User: The target is the NIF system FeS cluster assembly NifU N-terminal domain-containing protein from Fundidesulfovibrio, and the binder is a nanobody.
Target sequence: MSTRVKDSFAQLIRPVDNFNAEGVHGCTTCKKAITLQLRIVDEKVEEAGGKAEGCFYSRQCLAALISMIKGMSIYDLYPMTNADLRPHLAVVKDDYDCDVFTIGALKLALRDYEKKMAA
Starting nanobody sequence: QVQLVESGGGLVQAGGSLRLSCAASGSIFRPIIMGWYRQAPGKERELVAAIWSNGVTVYADSVKGRFTISRDNAKNTVYLQMNSLKPEDTAVYYCNFRSPLRGSLRGGSEEYWGKGTPVTVSS

The predicted pose of the binder on its target:
């Protein structure tokens, strides 16, 4: 029978107005990419959102990250790994890399922020 | 030391209702996630429903519209209201809590499982 789920993650996974950091990780051509958008103010995450293409596991991972990091200092974000996401996931599938792609999107978003601040 | 205790299972006729409850028998930090899983004979355990501390929910497609998960944070208790039960819902139902370990910002969490409560839906 189906492993499909219905979820309410859409209330968390939304575009961020006036974001100043964006990271996209995963396969955009096969529509399995995770996009994280942040508005960082005074070195803290004021808003977080984005887009998770693909299945439930991608949406779960991004929603978990968004929930964790709102209000955090960016200095707490740099050392985060997929292990930090695991407590926030109801279902983990070992042969699917959604947690890796989600942390990858975060690291790319922080790089994007750094480039914009250096300009 | 911490045990999760399920209650509310049993035998019910198709179309009937049951309400499952699960509470922790010790001190834990407020769970990040509370969930219900089920396992029918010869099948893998599957997610039925989960609820996060911020109120976000997930339901297996097979139970959406019939089952409702809720939580009482003051009591560290999770509930599953099961309506319009079908024989296909027959399984052992397990609750699962994920709580922060020692309140660490960057640490692991503790996962707790109940022993399971059997639910049988007769035709």
């Amino acid at each position: 029978m189906s492993t499909r789920v219905k979820d309410s993650f859409a209330q968390l996974i939304r575009p961020v107005d006036n974001f100043n950091a964006e990271g996209v990780h995963g396969c955009t051509t096969c529509k399995k990419a995770i996009t994280l958008q942040l508005r960082i103010v005074d070195e803290k995450v004021e808003e977080a959102g984005g887009k998770a293409e693909g299945c439930f596991y991608s949406r779960q991972c991004l929603a978990a990250l968004i929930s964790m990091i709102k209000g955090m200092s960016i200095y707490d974000l740099y050392p985060m790994t997929n292990a930090d996401l695991r407590p926030h996931l109801a279902v983990v599938k070992d042969d699917y890399d959604c947690d890796v792609f989600t942390i990858g999107a975060l690291k790319l978003a922080l790089r994007d922020y750094e480039k914009k601040m250096a300009a | 030391q911490v045990q999760l205790v399920e209650s509310g299972g049993g035998l019910v006729q198709a179309g009937g209702s049951l309400r499952l409850s699960c509470a922790a028998s010790g001190s834990i930090f407020r769970p990040i996630i509370m969930g219900w899983y089920r396992q029918a004979p010869g099948k893998e355990r599957e997610l039925v429903a989960a609820i996060w501390s911020n109120g976000v929910t997930v339901y297996a497609d097979s139970v959406k519209g019939r089952f409702t998960i809720s939580r009482d944070n003051a009591k560290n208790t999770v509930y599953l209201q099961m309506n319009s039960l079908k024989p296909e819902d027959t399984a052992v139902y397990y609750c699962n809590f994920r709580s922060p370990l020692r309140g660490s910002l960057r640490g692991g969490s503790e996962e707790y499982w109940g022993k399971g409560t059997p639910v049988t839906v007769s035709s």
The structures and the verdicts on binding here are all computed predictions; no experiment backs them. Is I33Y together with S109I an upgrade?

Expert: No, a downgrade, by a clear predicted margin, so the parent sequence stays as it is. Numbering simply runs along each chain. In the parent, I33 in CDR1 packs against target H88, L89 and A90, while S109 in CDR3 touches target P87. The model settles on no clear placement for either new side chain. Tyrosine is bulkier and more polar than isoleucine, which may suit the spot at 33 poorly, but the two swaps came together and can't be judged separately.

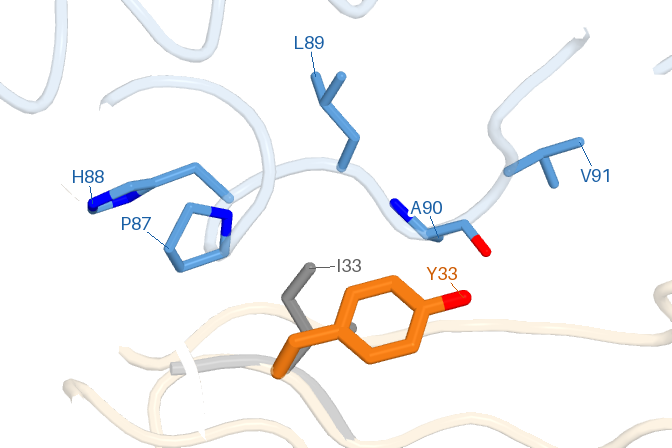
I33Y laid onto the parent's pose, near target P87, H88, L89, A90 and V91, with the old side chain gray, the new one orange and the target blue. The close-ups each come from a single predicted structure, whose polar contacts are dashed; only those that persist from model to model count as bonds in the text.

User: Would you expect T57W with Y59W to destabilise the binder–target complex?

Expert: No, the complex is likely stabilised, and clearly so. Both swaps are carried forward into a new parent sequence. These CDR2 positions lie along a target strand: the backbone at 57 hydrogen-bonds to target S8, and the backbone at 59 pairs with that of target K6. Those bonds are the same before and after, so the listed contacts don't explain the gain. Tryptophan's large aromatic surface may help, but how the benefit divides between the two positions is unknown.

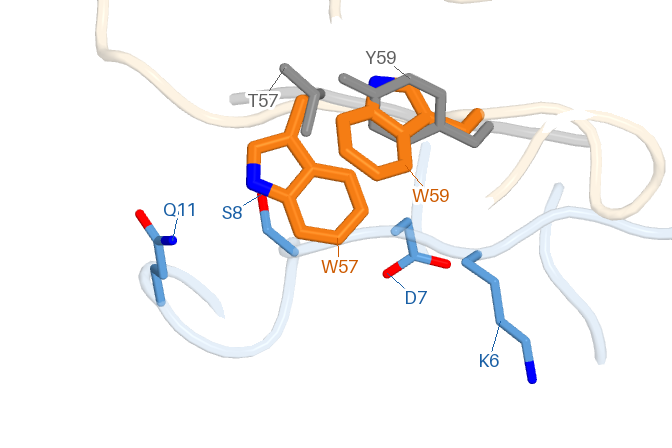
T57W and Y59W beside target K6, D7, S8 and Q11.

User: Assess whether the variant with I33S and R98Y is likely to gain or lose affinity for the target.

Expert: It is likely to lose affinity, by a wide margin, and the parent sequence stays. I33 gives up its packing on target H88, L89 and A90, and R98 in CDR3 gives up a side-chain hydrogen bond to the backbone of target L89. Neither replacement gets a clear predicted placement. Serine is small and polar, so it probably can't replace isoleucine's nonpolar contact. The pair alone doesn't show how much the tyrosine matters.

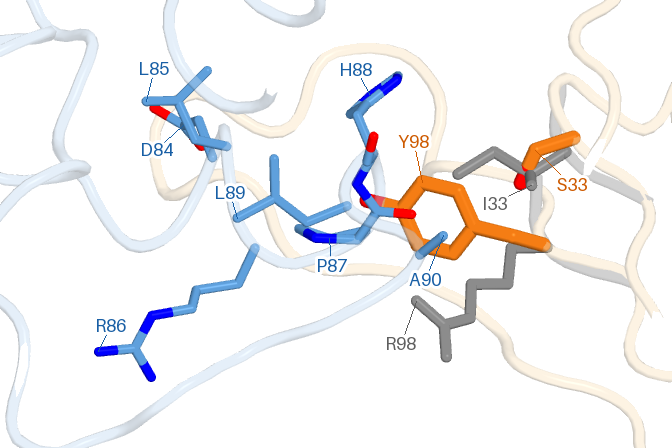
I33S and R98Y laid onto the parent's pose, near target residues including R86, P87, H88, L89 and A90.

User: Tell me whether R98V on its own gains or loses affinity for the target.

Expert: It is predicted to lose affinity, again by a wide margin, so R98 remains in the parent sequence. The arginine's hydrogen bond to the backbone of target L89 disappears. V98 packs on target P87 instead, and R106, also in CDR3, loses its packing on target M80. The likely reason is that valine's side chain cannot hydrogen-bond at all, and the new nonpolar contact doesn't make up for that.

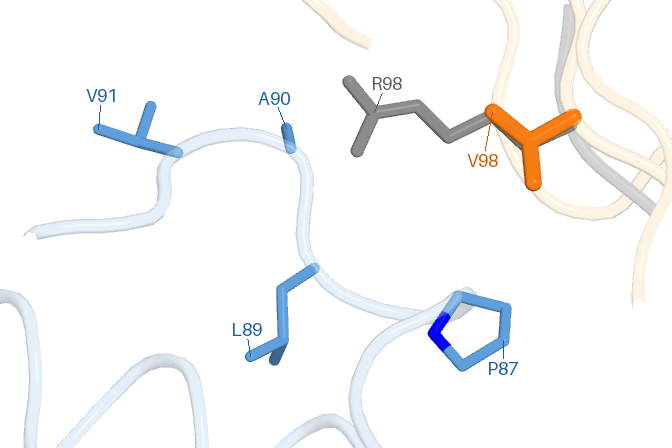
R98V beside target P87, L89, A90 and V91.

User: State whether I32F plus V58E is favourable or unfavourable for binding.

Expert: Unfavourable, and strongly so in the predictions; neither swap is kept. In the parent sequence, I32 in CDR1 packs on target H88, and V58 in CDR2 packs on target V5, D7 and F56. The model places neither new side chain clearly. A charged glutamate is probably a poor match for nonpolar V5 and F56, though this pair can't show whether it or the phenylalanine does the damage.

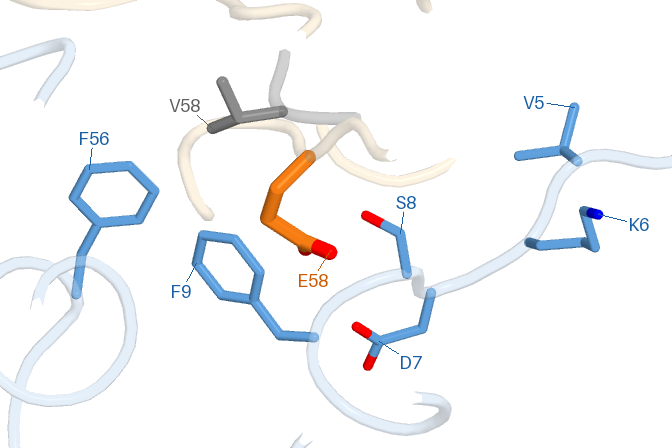
V58E in the region of target V5, K6, D7, S8, F9 and F56.

User: Is I33S alone an upgrade?

Expert: No, a downgrade, and a large one by prediction, so I33 stays in the parent sequence. The isoleucine's packing on target H88, L89 and A90 is gone, with no clear placement for the serine. This isolates one half of the earlier I33S and R98Y pair: the serine is enough by itself for a steep predicted loss. Swapping a nonpolar side chain for a small polar one is the likely cause.

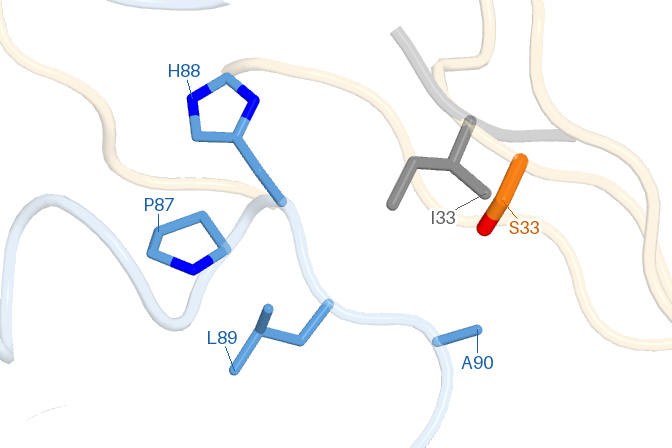
I33S near target P87, H88, L89 and A90.

User: Would you expect G107H to destabilise the complex?

Expert: No, complex stability likely stays about the same, and the parent sequence is kept. G107 in CDR3 makes only slight contact with target D84, and H107 makes no lasting contact with the target. More surprisingly, neighbouring R106 loses its salt bridge with target D84, its hydrogen bond to the backbone of target P79 and its packing on target M80. Losses like those would suggest a worse result, so the contacts don't explain this one.

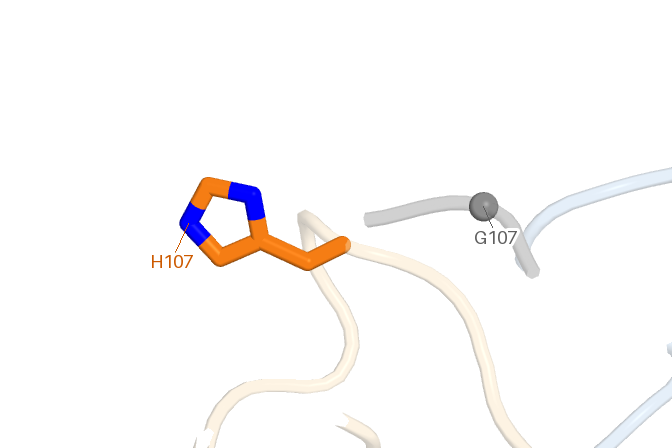
G107H with the parent binder laid onto the variant's pose, where no target residue is close enough to be drawn.

User: Assess whether R98H is likely to gain or lose affinity.

Expert: Likely neither; affinity probably holds, and R98 stays in the parent sequence. H98 keeps the side-chain hydrogen bond to the backbone of target L89. Elsewhere, I32 now packs on target P87 and R106 on target D84. Set beside R98V, this suggests that what matters at 98 is a polar side chain able to keep that hydrogen bond, more than arginine itself.

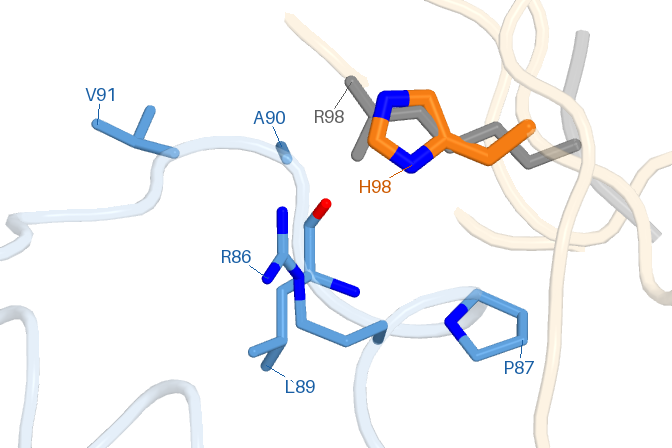
R98H beside target R86, P87, L89, A90 and V91.

User: Tell me whether V56L gains or loses affinity.

Expert: It is predicted to gain affinity, clearly, and L56 joins the parent sequence. V56 sits in CDR2 and packs on target F9, Q11 and L12; L56 keeps F9 and L12 but not Q11. The contact list doesn't grow, so the reason is an inference: leucine is a larger nonpolar side chain and may cover more of nonpolar F9 and L12.

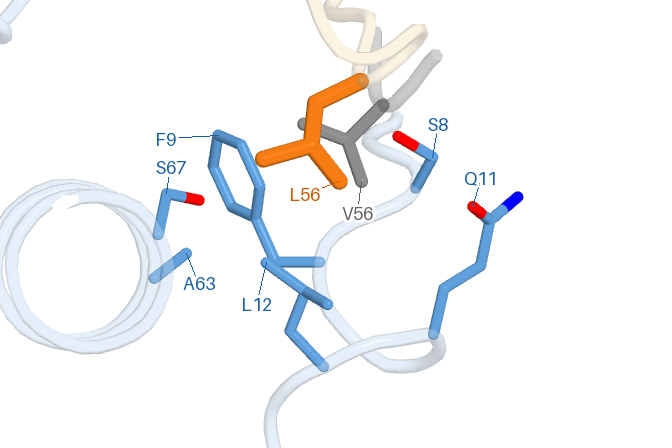
V56L among target S8, F9, Q11, L12, A63 and S67.

User: State whether I33V with W57A is favourable or unfavourable.

Expert: Unfavourable, by a wide predicted margin, so the parent sequence keeps I33 and W57. V33 makes only slight contact with target P87 and A90. At 57, the backbone hydrogen bonds to target S8 survive, but the tryptophan's packing on target K6, D7 and S8 is lost. Alanine is far too small to replace that aromatic surface, a plausible cause, though the pair leaves the valine's share open.

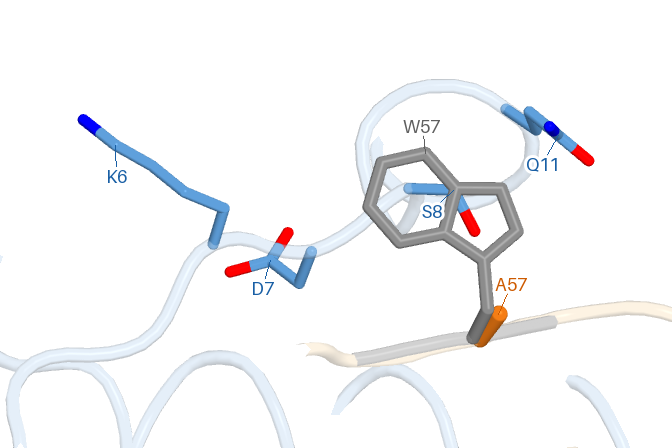
W57A beside target K6, D7, S8 and Q11.

User: Is V58E with W59Y an upgrade?

Expert: No, a downgrade, and a large one in the predictions; neither swap is kept. E58 still packs on target F56 but loses V5 and D7. Y59 only grazes target K6, where W59 had a backbone hydrogen bond. Glutamate's negative charge probably sits badly near target D7, which is also negative. V58E has now appeared in two poor pairs, but never alone.

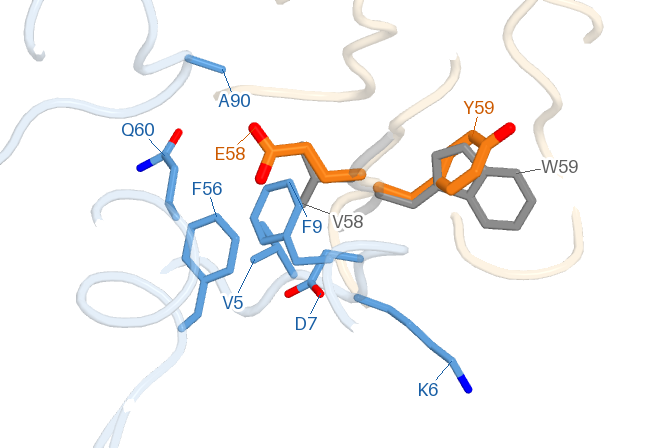
V58E and W59Y near target residues including V5, K6, D7, F9 and F56.

User: Would you expect V58I plus S109P to destabilise the complex?

Expert: Yes, the complex is likely destabilised, clearly though not drastically, and the parent sequence stays. The contacts don't show why. I58 keeps target V5, D7 and F56 and adds F9, P109 still packs on target P87, and L105 in CDR3 newly packs on target M72. One of the two swaps must carry a cost that the contacts miss, but nothing here says which.

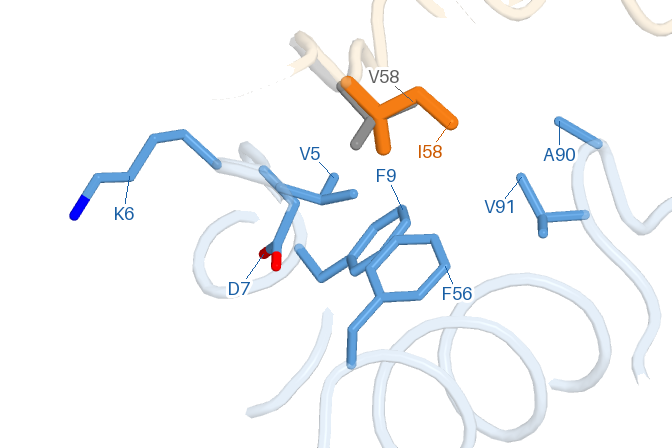
V58I beside target V5, K6, D7, F9, F56, A90 and V91.

User: Assess whether R106E is likely to gain or lose affinity.

Expert: Likely to lose affinity, by a clear margin, so R106 stays in the parent sequence. The arginine forms a salt bridge with target D84, and its side chain also hydrogen-bonds to the backbone of target P79 and packs there. E106 has no lasting contact with the target, and the hydrogen bond from G107's backbone to D84 goes too. The probable reason is charge: glutamate and D84 are both negative and should repel.

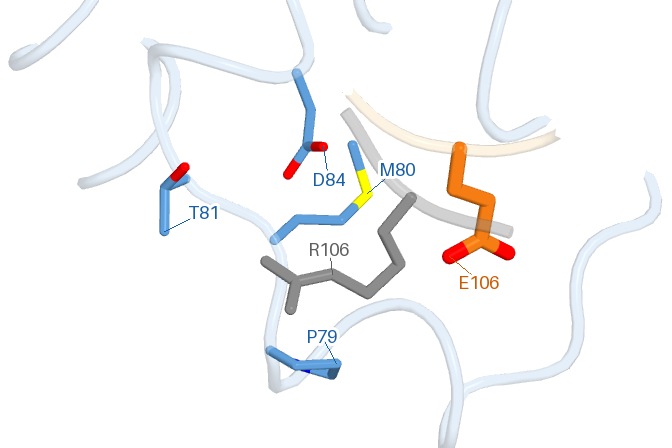
R106E near target P79, M80, T81 and D84.

User: Tell me whether I33V alone gains or loses affinity.

Expert: It is predicted to gain affinity, clearly, and V33 joins the parent sequence. V33 packs on target A90 but gives up H88 and L89, while L56 regains target Q11 and D61, a framework residue, packs on target V5. The direct contacts at 33 shrink, so they don't account for the gain; valine at least stays nonpolar, unlike serine. Since this swap does well alone on the same parent, the poor result of I33V with W57A points to the loss of the tryptophan.

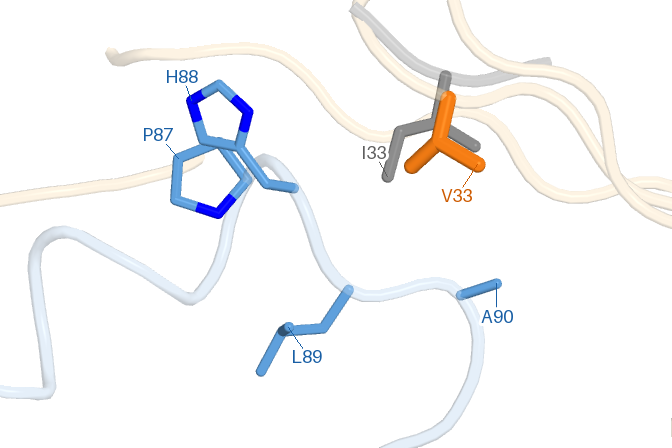
I33V beside target P87, H88, L89 and A90.

User: State whether W57E is favourable or unfavourable.

Expert: Unfavourable, by a wide predicted margin, so W57 stays. As with alanine, the backbone hydrogen bonds to target S8 persist while the packing on target K6, D7 and S8 goes. N54 gains a hydrogen bond to target S67 and W59 packs on K6, but D61 loses V5. The likely reason is the missing aromatic surface, which glutamate cannot supply.

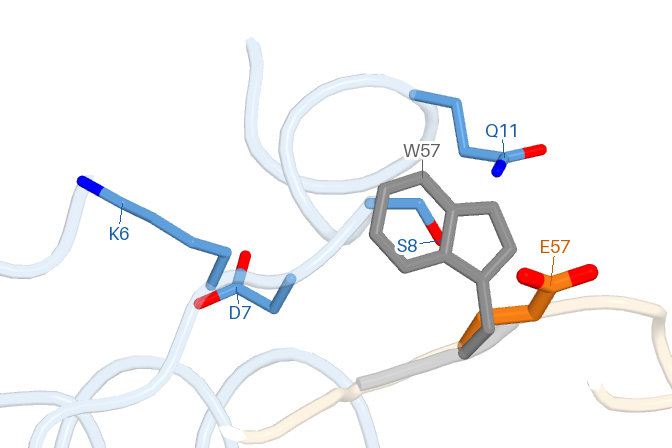
W57E beside target K6, D7, S8 and Q11.

User: Which sequence comes out best?

Expert: The one carrying I33V, V56L, T57W and Y59W, predicted to be far better than the start: QVQLVESGGGLVQAGGSLRLSCAASGSIFRPIVMGWYRQAPGKERELVAAIWSNGLWVWADSVKGRFTISRDNAKNTVYLQMNSLKPEDTAVYYCNFRSPLRGSLRGGSEEYWGKGTPVTVSS

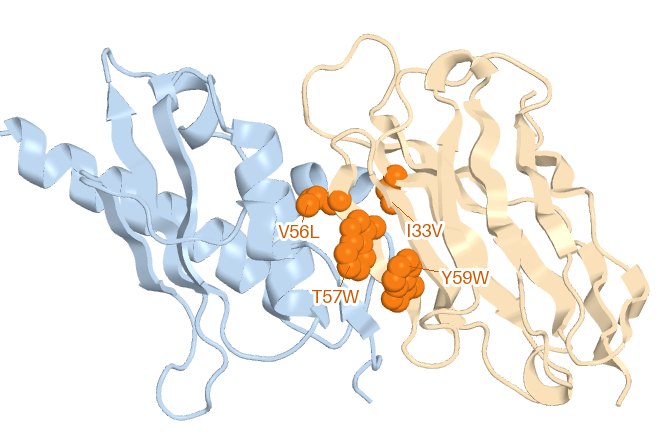
The whole final complex, with the target pale blue, the binder pale orange and the side chains that differ from the start shown as orange spheres.

User: So what does this target want from a binder?

Expert: The predictions favor a CDR2 that lies along the target strand and covers its nonpolar residues. Position 57 wants a large aromatic: alanine and glutamate both keep the backbone bonds, yet variants with either do far worse. Leucine suits 56, facing F9 and L12. Tryptophan at 59 arrived with W57, so its own value is uncertain. Keep valine at 58; glutamate and isoleucine did poorly there, though only in pairs.

In CDR1, position 33 favors a modest nonpolar side chain, with valine ahead of isoleucine. Avoid serine, and be wary of tyrosine, which was tried only in a pair. In CDR3, position 98 needs a side chain that can hydrogen-bond to the backbone of L89, as arginine and histidine do and valine cannot. Position 106 favors a positive charge facing D84, so avoid a negative one, although the G107H result leaves some doubt about how much that salt bridge is worth. Positions 32 and 109 changed only alongside others, so they remain open questions.